The target is a thioesterase from Bacteroidota.

Target sequence: MKEPKEIILMMLNHDAFSKWLNINLIKIEKGYCTLSCKINHQMLNGFKILHGGITHSLSDSALAFAANAYGYKCVSIETSISHIKPVKEGEILTIIATEIHRGKSIGFYEVNILNEKDNLVSKFKGTVKISQDLW

Starting minibinder: GESENERALFAAFERFLRETLKTDPEARRIFERLASGRGTDADLERLARMFVRYALRRGEDNGAINLNKVNLADFVEKAVRRMRRRARRRQ

Nothing was measured in a lab: the structures were computed, and each outcome reflects how a prediction model rated the interface.

## Variant 1: E45G and E60S

Both substitutions fell in the binder's third helix. E45 lay against target K27 and Y32, forming a salt bridge with K27 and hydrogen bonds with Y32 and T34. Binder E60 had no lasting contact.

The variant came out far behind the starting design, and the model could not place it with confidence. Losing the E45 network was the likelier cause, though glycine can also destabilize a helix and E60S was not tested alone.

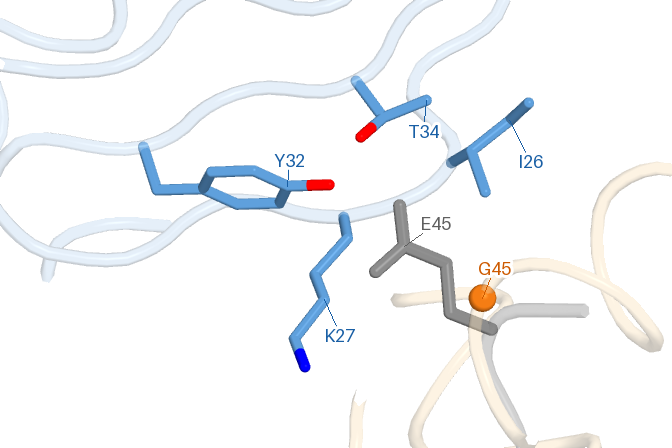
E45G near target I26, K27, Y32 and T34, with the old side chain in gray, the new residue in orange and target residues in blue. In every panel, a dashed line is a polar contact in that particular model; the description keeps to bonds found in a majority of the models.

## Variant 2: E45Y and D74W

Aromatic rings replaced two binder acids: E45, the partner of target K27, and D74 in the fourth helix, which formed a salt bridge with target K5.

Predicted binding was far worse, and no reliable pose emerged. Neither ring could pair with a lysine as a carboxylate does, which may explain the loss, but their effects could not be separated.

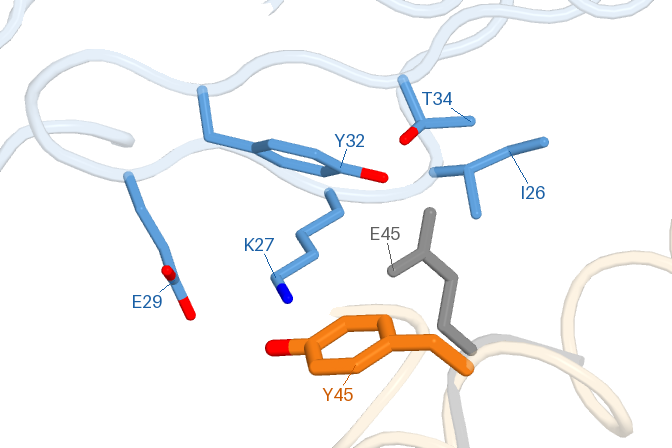
E45Y beside target K27, E29, Y32 and T34.

## Variant 3: E45F and A73D

Phenylalanine took the place of E45 beside target K27, Y32 and T34. Aspartate replaced binder A73, whose backbone was hydrogen-bonded to that of target I26.

This pair also fell far behind, leaving the starting sequence as the working design. The binder's placement was again uncertain. Every variant lacking E45 had fared badly, which suggested that its polar contacts mattered, although each carried a second substitution.

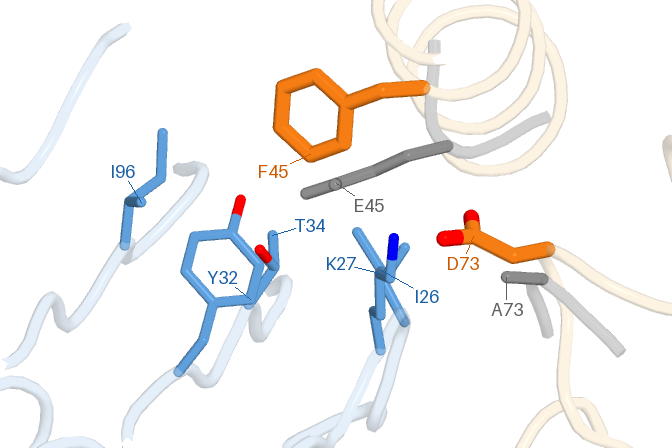
E45F and A73D with target I26, K27, Y32, T34 and I96.

## Variant 4: R53Q and N68R

R53, in the third helix, formed a salt bridge with target D118 and hydrogen bonds to T94 and the backbone of N115 and E116. N68, in the binder loop that followed, was hydrogen-bonded to target N22.

The variant was predicted to bind better and became the working design. Q53 gave up the polar contacts and rested on target I92. R68 lay along target K19 and hydrogen-bonded to the backbone of L12, S18 and I23. Arginine's length and multiple donors suit exposed carbonyls, making R68 a plausible but unproven source of the gain.

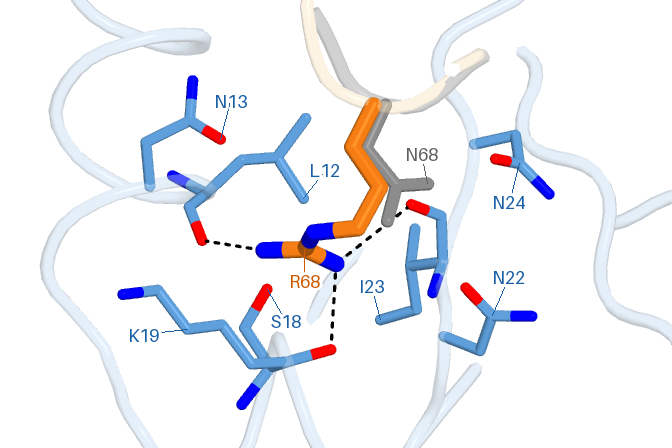
N68R among target L12, S18, K19, N22 and I23.

## Variant 5: L56M and D74P

Binder L56 sat against target K38 and I92, while D74, near the start of the fourth helix, paired with target K5.

The prediction put this variant far behind the working design. M56 kept the leucine's neighbors and added target C37, but P74 made no stable contact. The missing salt bridge or proline's constraint on the backbone may have been responsible, though a cost from methionine could not be excluded.

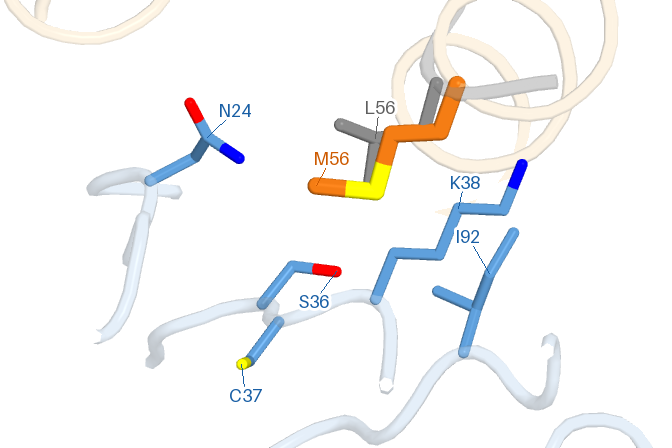
L56M next to target C37, K38 and I92.

## Variant 6: R49V and E60R

In the third helix, R49 leaned on target I26 and T94, hydrogen-bonded to T94 and formed a salt bridge with D118. Binder E60 had no regular partner.

The prediction was essentially unchanged, and neither substitution was kept. V49 only grazed target I26, T34 and T94, and R60 found no steady contact. The R49 salt bridge therefore seemed dispensable, perhaps because binder R46 also paired with target D118.

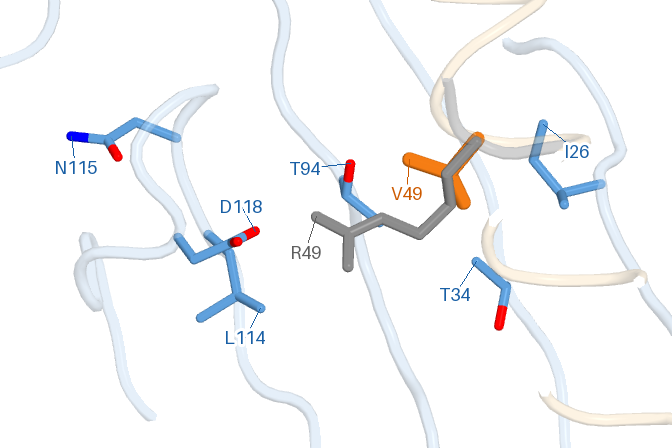
R49V with target I26, T34, T94 and D118.

## Variant 7: V52T and A73S

V52, in the third helix, touched target I26 and S36. A73, in the fourth, shared a backbone hydrogen bond with that same I26.

The pair came out ahead in the prediction and joined the working design. T52 stayed against target I26, while S73 kept the backbone bond and added a side-chain hydrogen bond to the I26 backbone. A small hydroxyl probably reinforced the existing pairing without crowding it, although T52 may have contributed too.

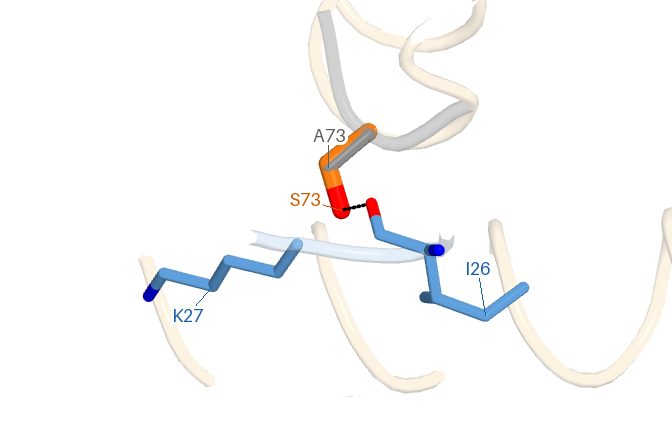
A73S beside target I26 and K27.

## Variant 8: R86E

This substitution reversed the charge of R86, which sat late in the binder's fourth helix without any persistent target contact.

Predicted binding stayed about the same, so the working design kept its arginine. E86 did not engage the target either, and the position was presumably too remote for its charge to matter.

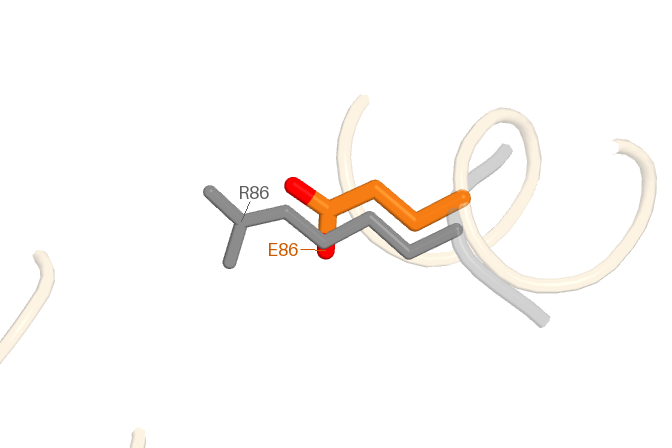
R86E, with no target residue near enough to draw.

## Variant 9: D41E and R68V

D41, in the third helix, only brushed target K27. Binder R68 hydrogen-bonded to the backbone of target L12, S18 and I23, lay against L12 and K19, and reached N13 through its own backbone.

The variant was predicted to bind worse and was dropped. E41 gained a salt bridge with target K27, but V68 retained only the L12 contact. Binder N71 also lost touch with target L25, and binder D74 with target K5. The new salt bridge apparently could not offset a loosened loop.

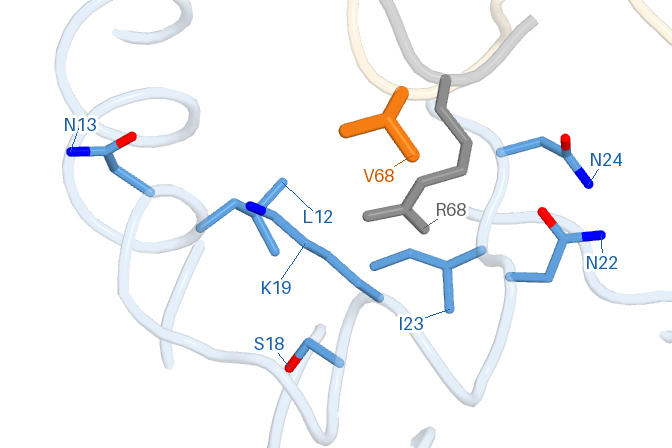
R68V among target L12, N13, S18, K19 and I23.

## Variant 10: L56D and R68M

Binder L56 rested on target K38 and I92, with a hydrogen bond from its backbone to K38. R68 tied the loop to the target backbone at L12, S18 and I23.

Together the substitutions landed far behind in the prediction. D56 kept the leucine's contacts, whereas M68 touched only target L12. Contacts appeared with target N24 and I26, but the salt bridges to K27 and K5 vanished, as did binder N71's contact with target L25. Methionine lacks arginine's hydrogen-bond donors, and a charge beside target I92 may have added to the cost.

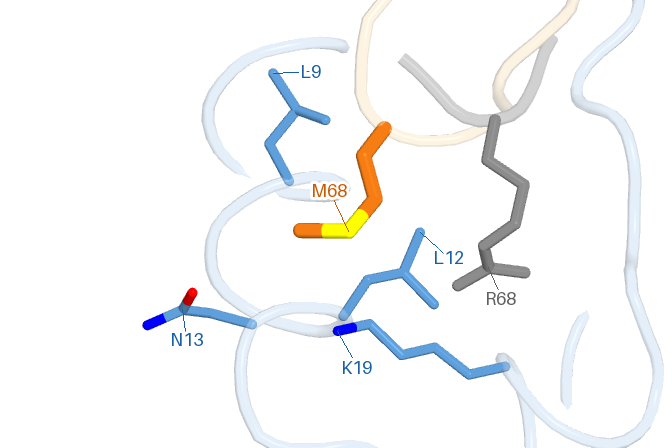
R68M near target L9, L12, N13 and K19, with the old binder laid onto the new pose.

## Variant 11: R68Y and K69Y

Tyrosines replaced neighboring loop residues: R68, with its bonds to the target backbone, and K69, which lightly touched target L9 and N13.

This variant came out behind and was not carried forward. Y68 held no steady contact, and Y69 merely skimmed target L25. New contacts elsewhere, including binder V70 with target K5, seemed not to compensate. Like valine and methionine, tyrosine probably could not reproduce arginine's spread of hydrogen bonds.

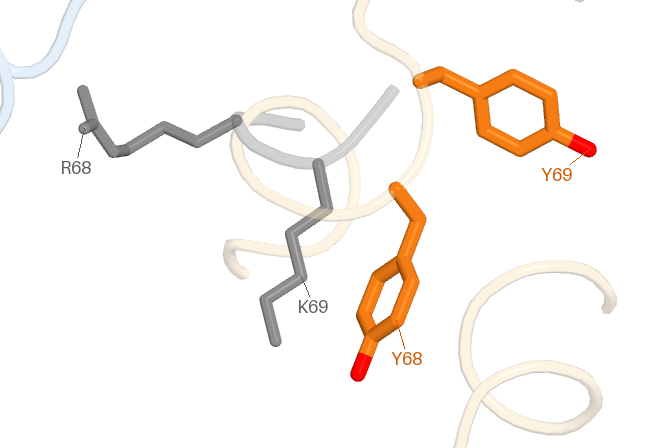
R68Y and K69Y, with the old binder laid onto the new pose and no target residue near enough to draw.

## Variant 12: R49F

In the working design, R49 lay against target T94 and formed a salt bridge with D118. Phenylalanine replaced it as the sole substitution.

Predicted binding dropped sharply, so R49 stayed. F49 still touched target T94 but lost the salt bridge. That loss was a poor explanation, since the earlier variant with valine had given up the same bridge at no apparent cost. A rigid, bulky ring may have fitted badly, though the contacts did not show why.

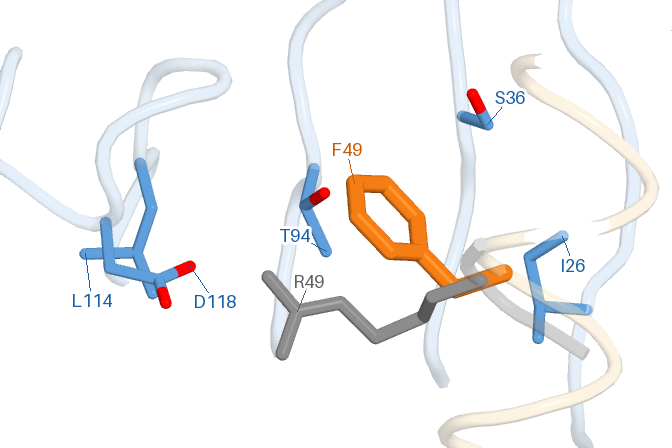
R49F with target I26, S36, T94, L114 and D118.

## Variant 13: N71V

N71 sat in the binder loop just before the fourth helix, where it touched only target L25.

With valine there, the binder was predicted to bind better, and this became the working design. V71 nestled among target K5, L9, L25 and I28, although binder L56 lost its backbone hydrogen bond to target K38. This gain belonged to a single substitution, most likely because a compact nonpolar side chain suited the largely hydrophobic patch better than an amide did.

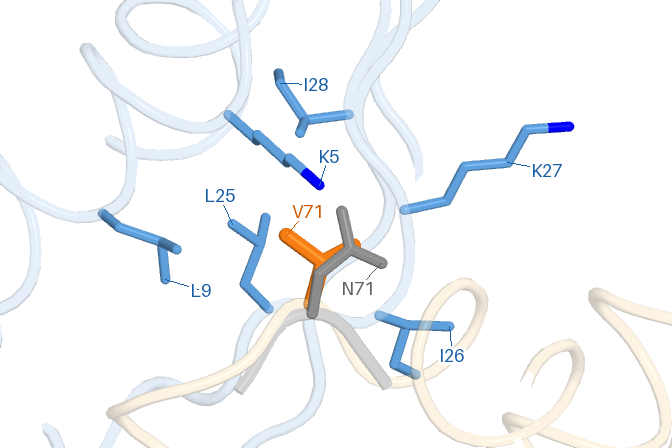
N71V among target K5, L9, L25 and I28.

## Variant 14: R89A

Alanine replaced R89, near the binder's C-terminus, where it made no sustained contact with the target.

The variant finished roughly level with the working design and was set aside. A89 was equally uninvolved, supporting the idea that this end of the fourth helix contributed little to the interface.

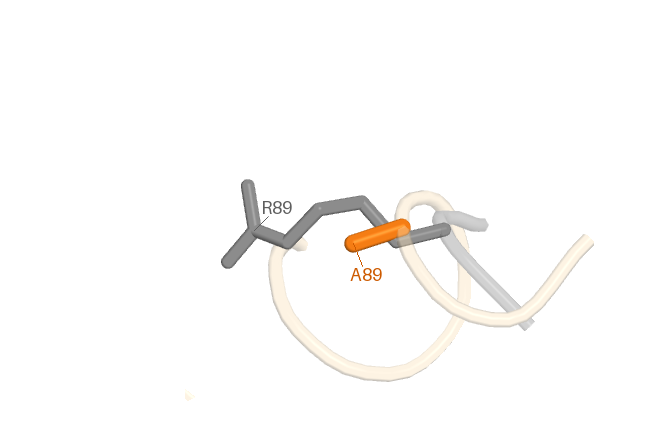
R89A, with no target residue within drawing range.

## Variant 15: T52R and V71L

Both substitutions enlarged a binder side chain. T52 by now made only glancing contact with target I26 and S36, while V71 sat among target K5, L9, L25 and I28.

The result was far worse in the prediction, and both were discarded. Without a trustworthy pose, there were no new contacts to inspect. Arginine may have been too large for the space beside target I26, or leucine may have fitted the valine's patch poorly.

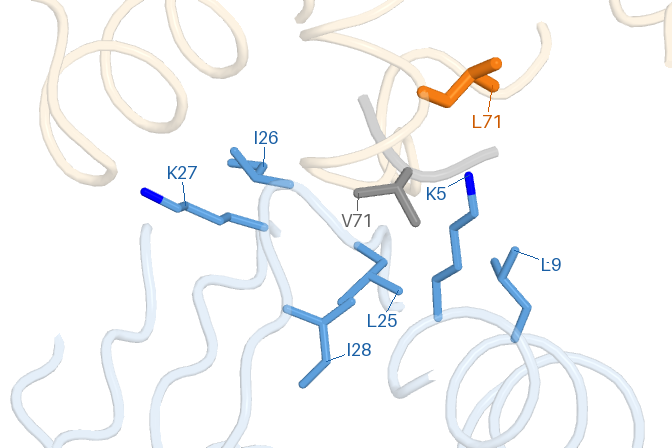
V71L near target K5, L9, L25 and I28, with the variant laid onto the earlier design's pose.

## Variant 16: L56I and L67M

Two binder leucines changed: L56, which rested on target I92, and L67 in the loop, which lay against target N24.

The prediction hardly moved, and the working design stood. I56 touched target K38 and I92, M67 stayed on target N24, and binder V71 picked up target K27. These similarly sized nonpolar side chains appeared to do much the same job as the leucines.

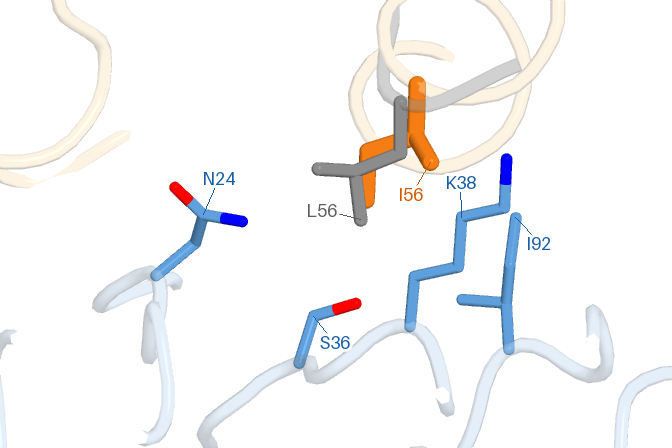
L56I beside target N24, S36, K38 and I92.

## The resulting design

The best design carried V52T, R53Q, N68R, N71V and A73S. It had a confidently modelled interface and was predicted to bind far better than the starting design.

Final sequence: GESENERALFAAFERFLRETLKTDPEARRIFERLASGRGTDADLERLARMFTQYALRRGEDNGAINLRKVVLSDFVEKAVRRMRRRARRRQ

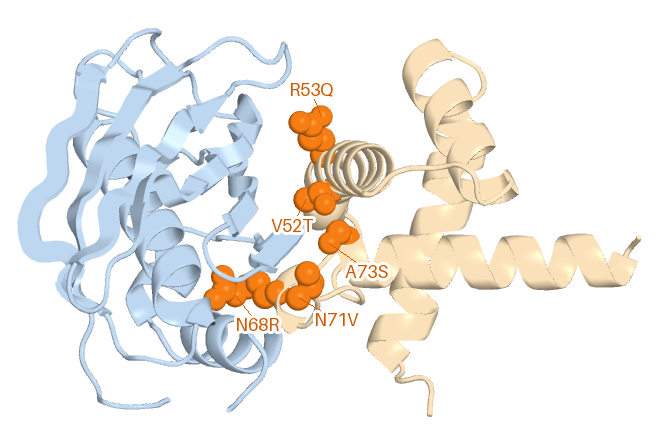
The final complex, with the target in pale blue, the binder in pale orange and the side chains that differ from the start as orange spheres.

## What this target wants from a binder

The predictions favored a binder that met the target strand at L25 and I26 backbone to backbone, here through binder L72 and S73. Small hydroxyl-bearing residues at binder positions 52 and 73 helped as a pair. The clearest single gain was a compact hydrophobic valine at 71, facing target L9, L25 and I28.

Polar anchors flanked this center. The predictions preferred arginine at binder position 68, bonding to the target backbone at L12, S18 and I23, and glutamate at 45, engaging target K27, Y32 and T34. Aspartate at 74 facing target K5, and leucine or isoleucine at 56 against target I92, also looked worth keeping. All of these preferences rested on paired substitutions.

The predictions argued against removing those anchors, placing phenylalanine at binder position 49, or enlarging 52 and 71 together. Changing the charge at 86 or 89, away from the interface, made little difference.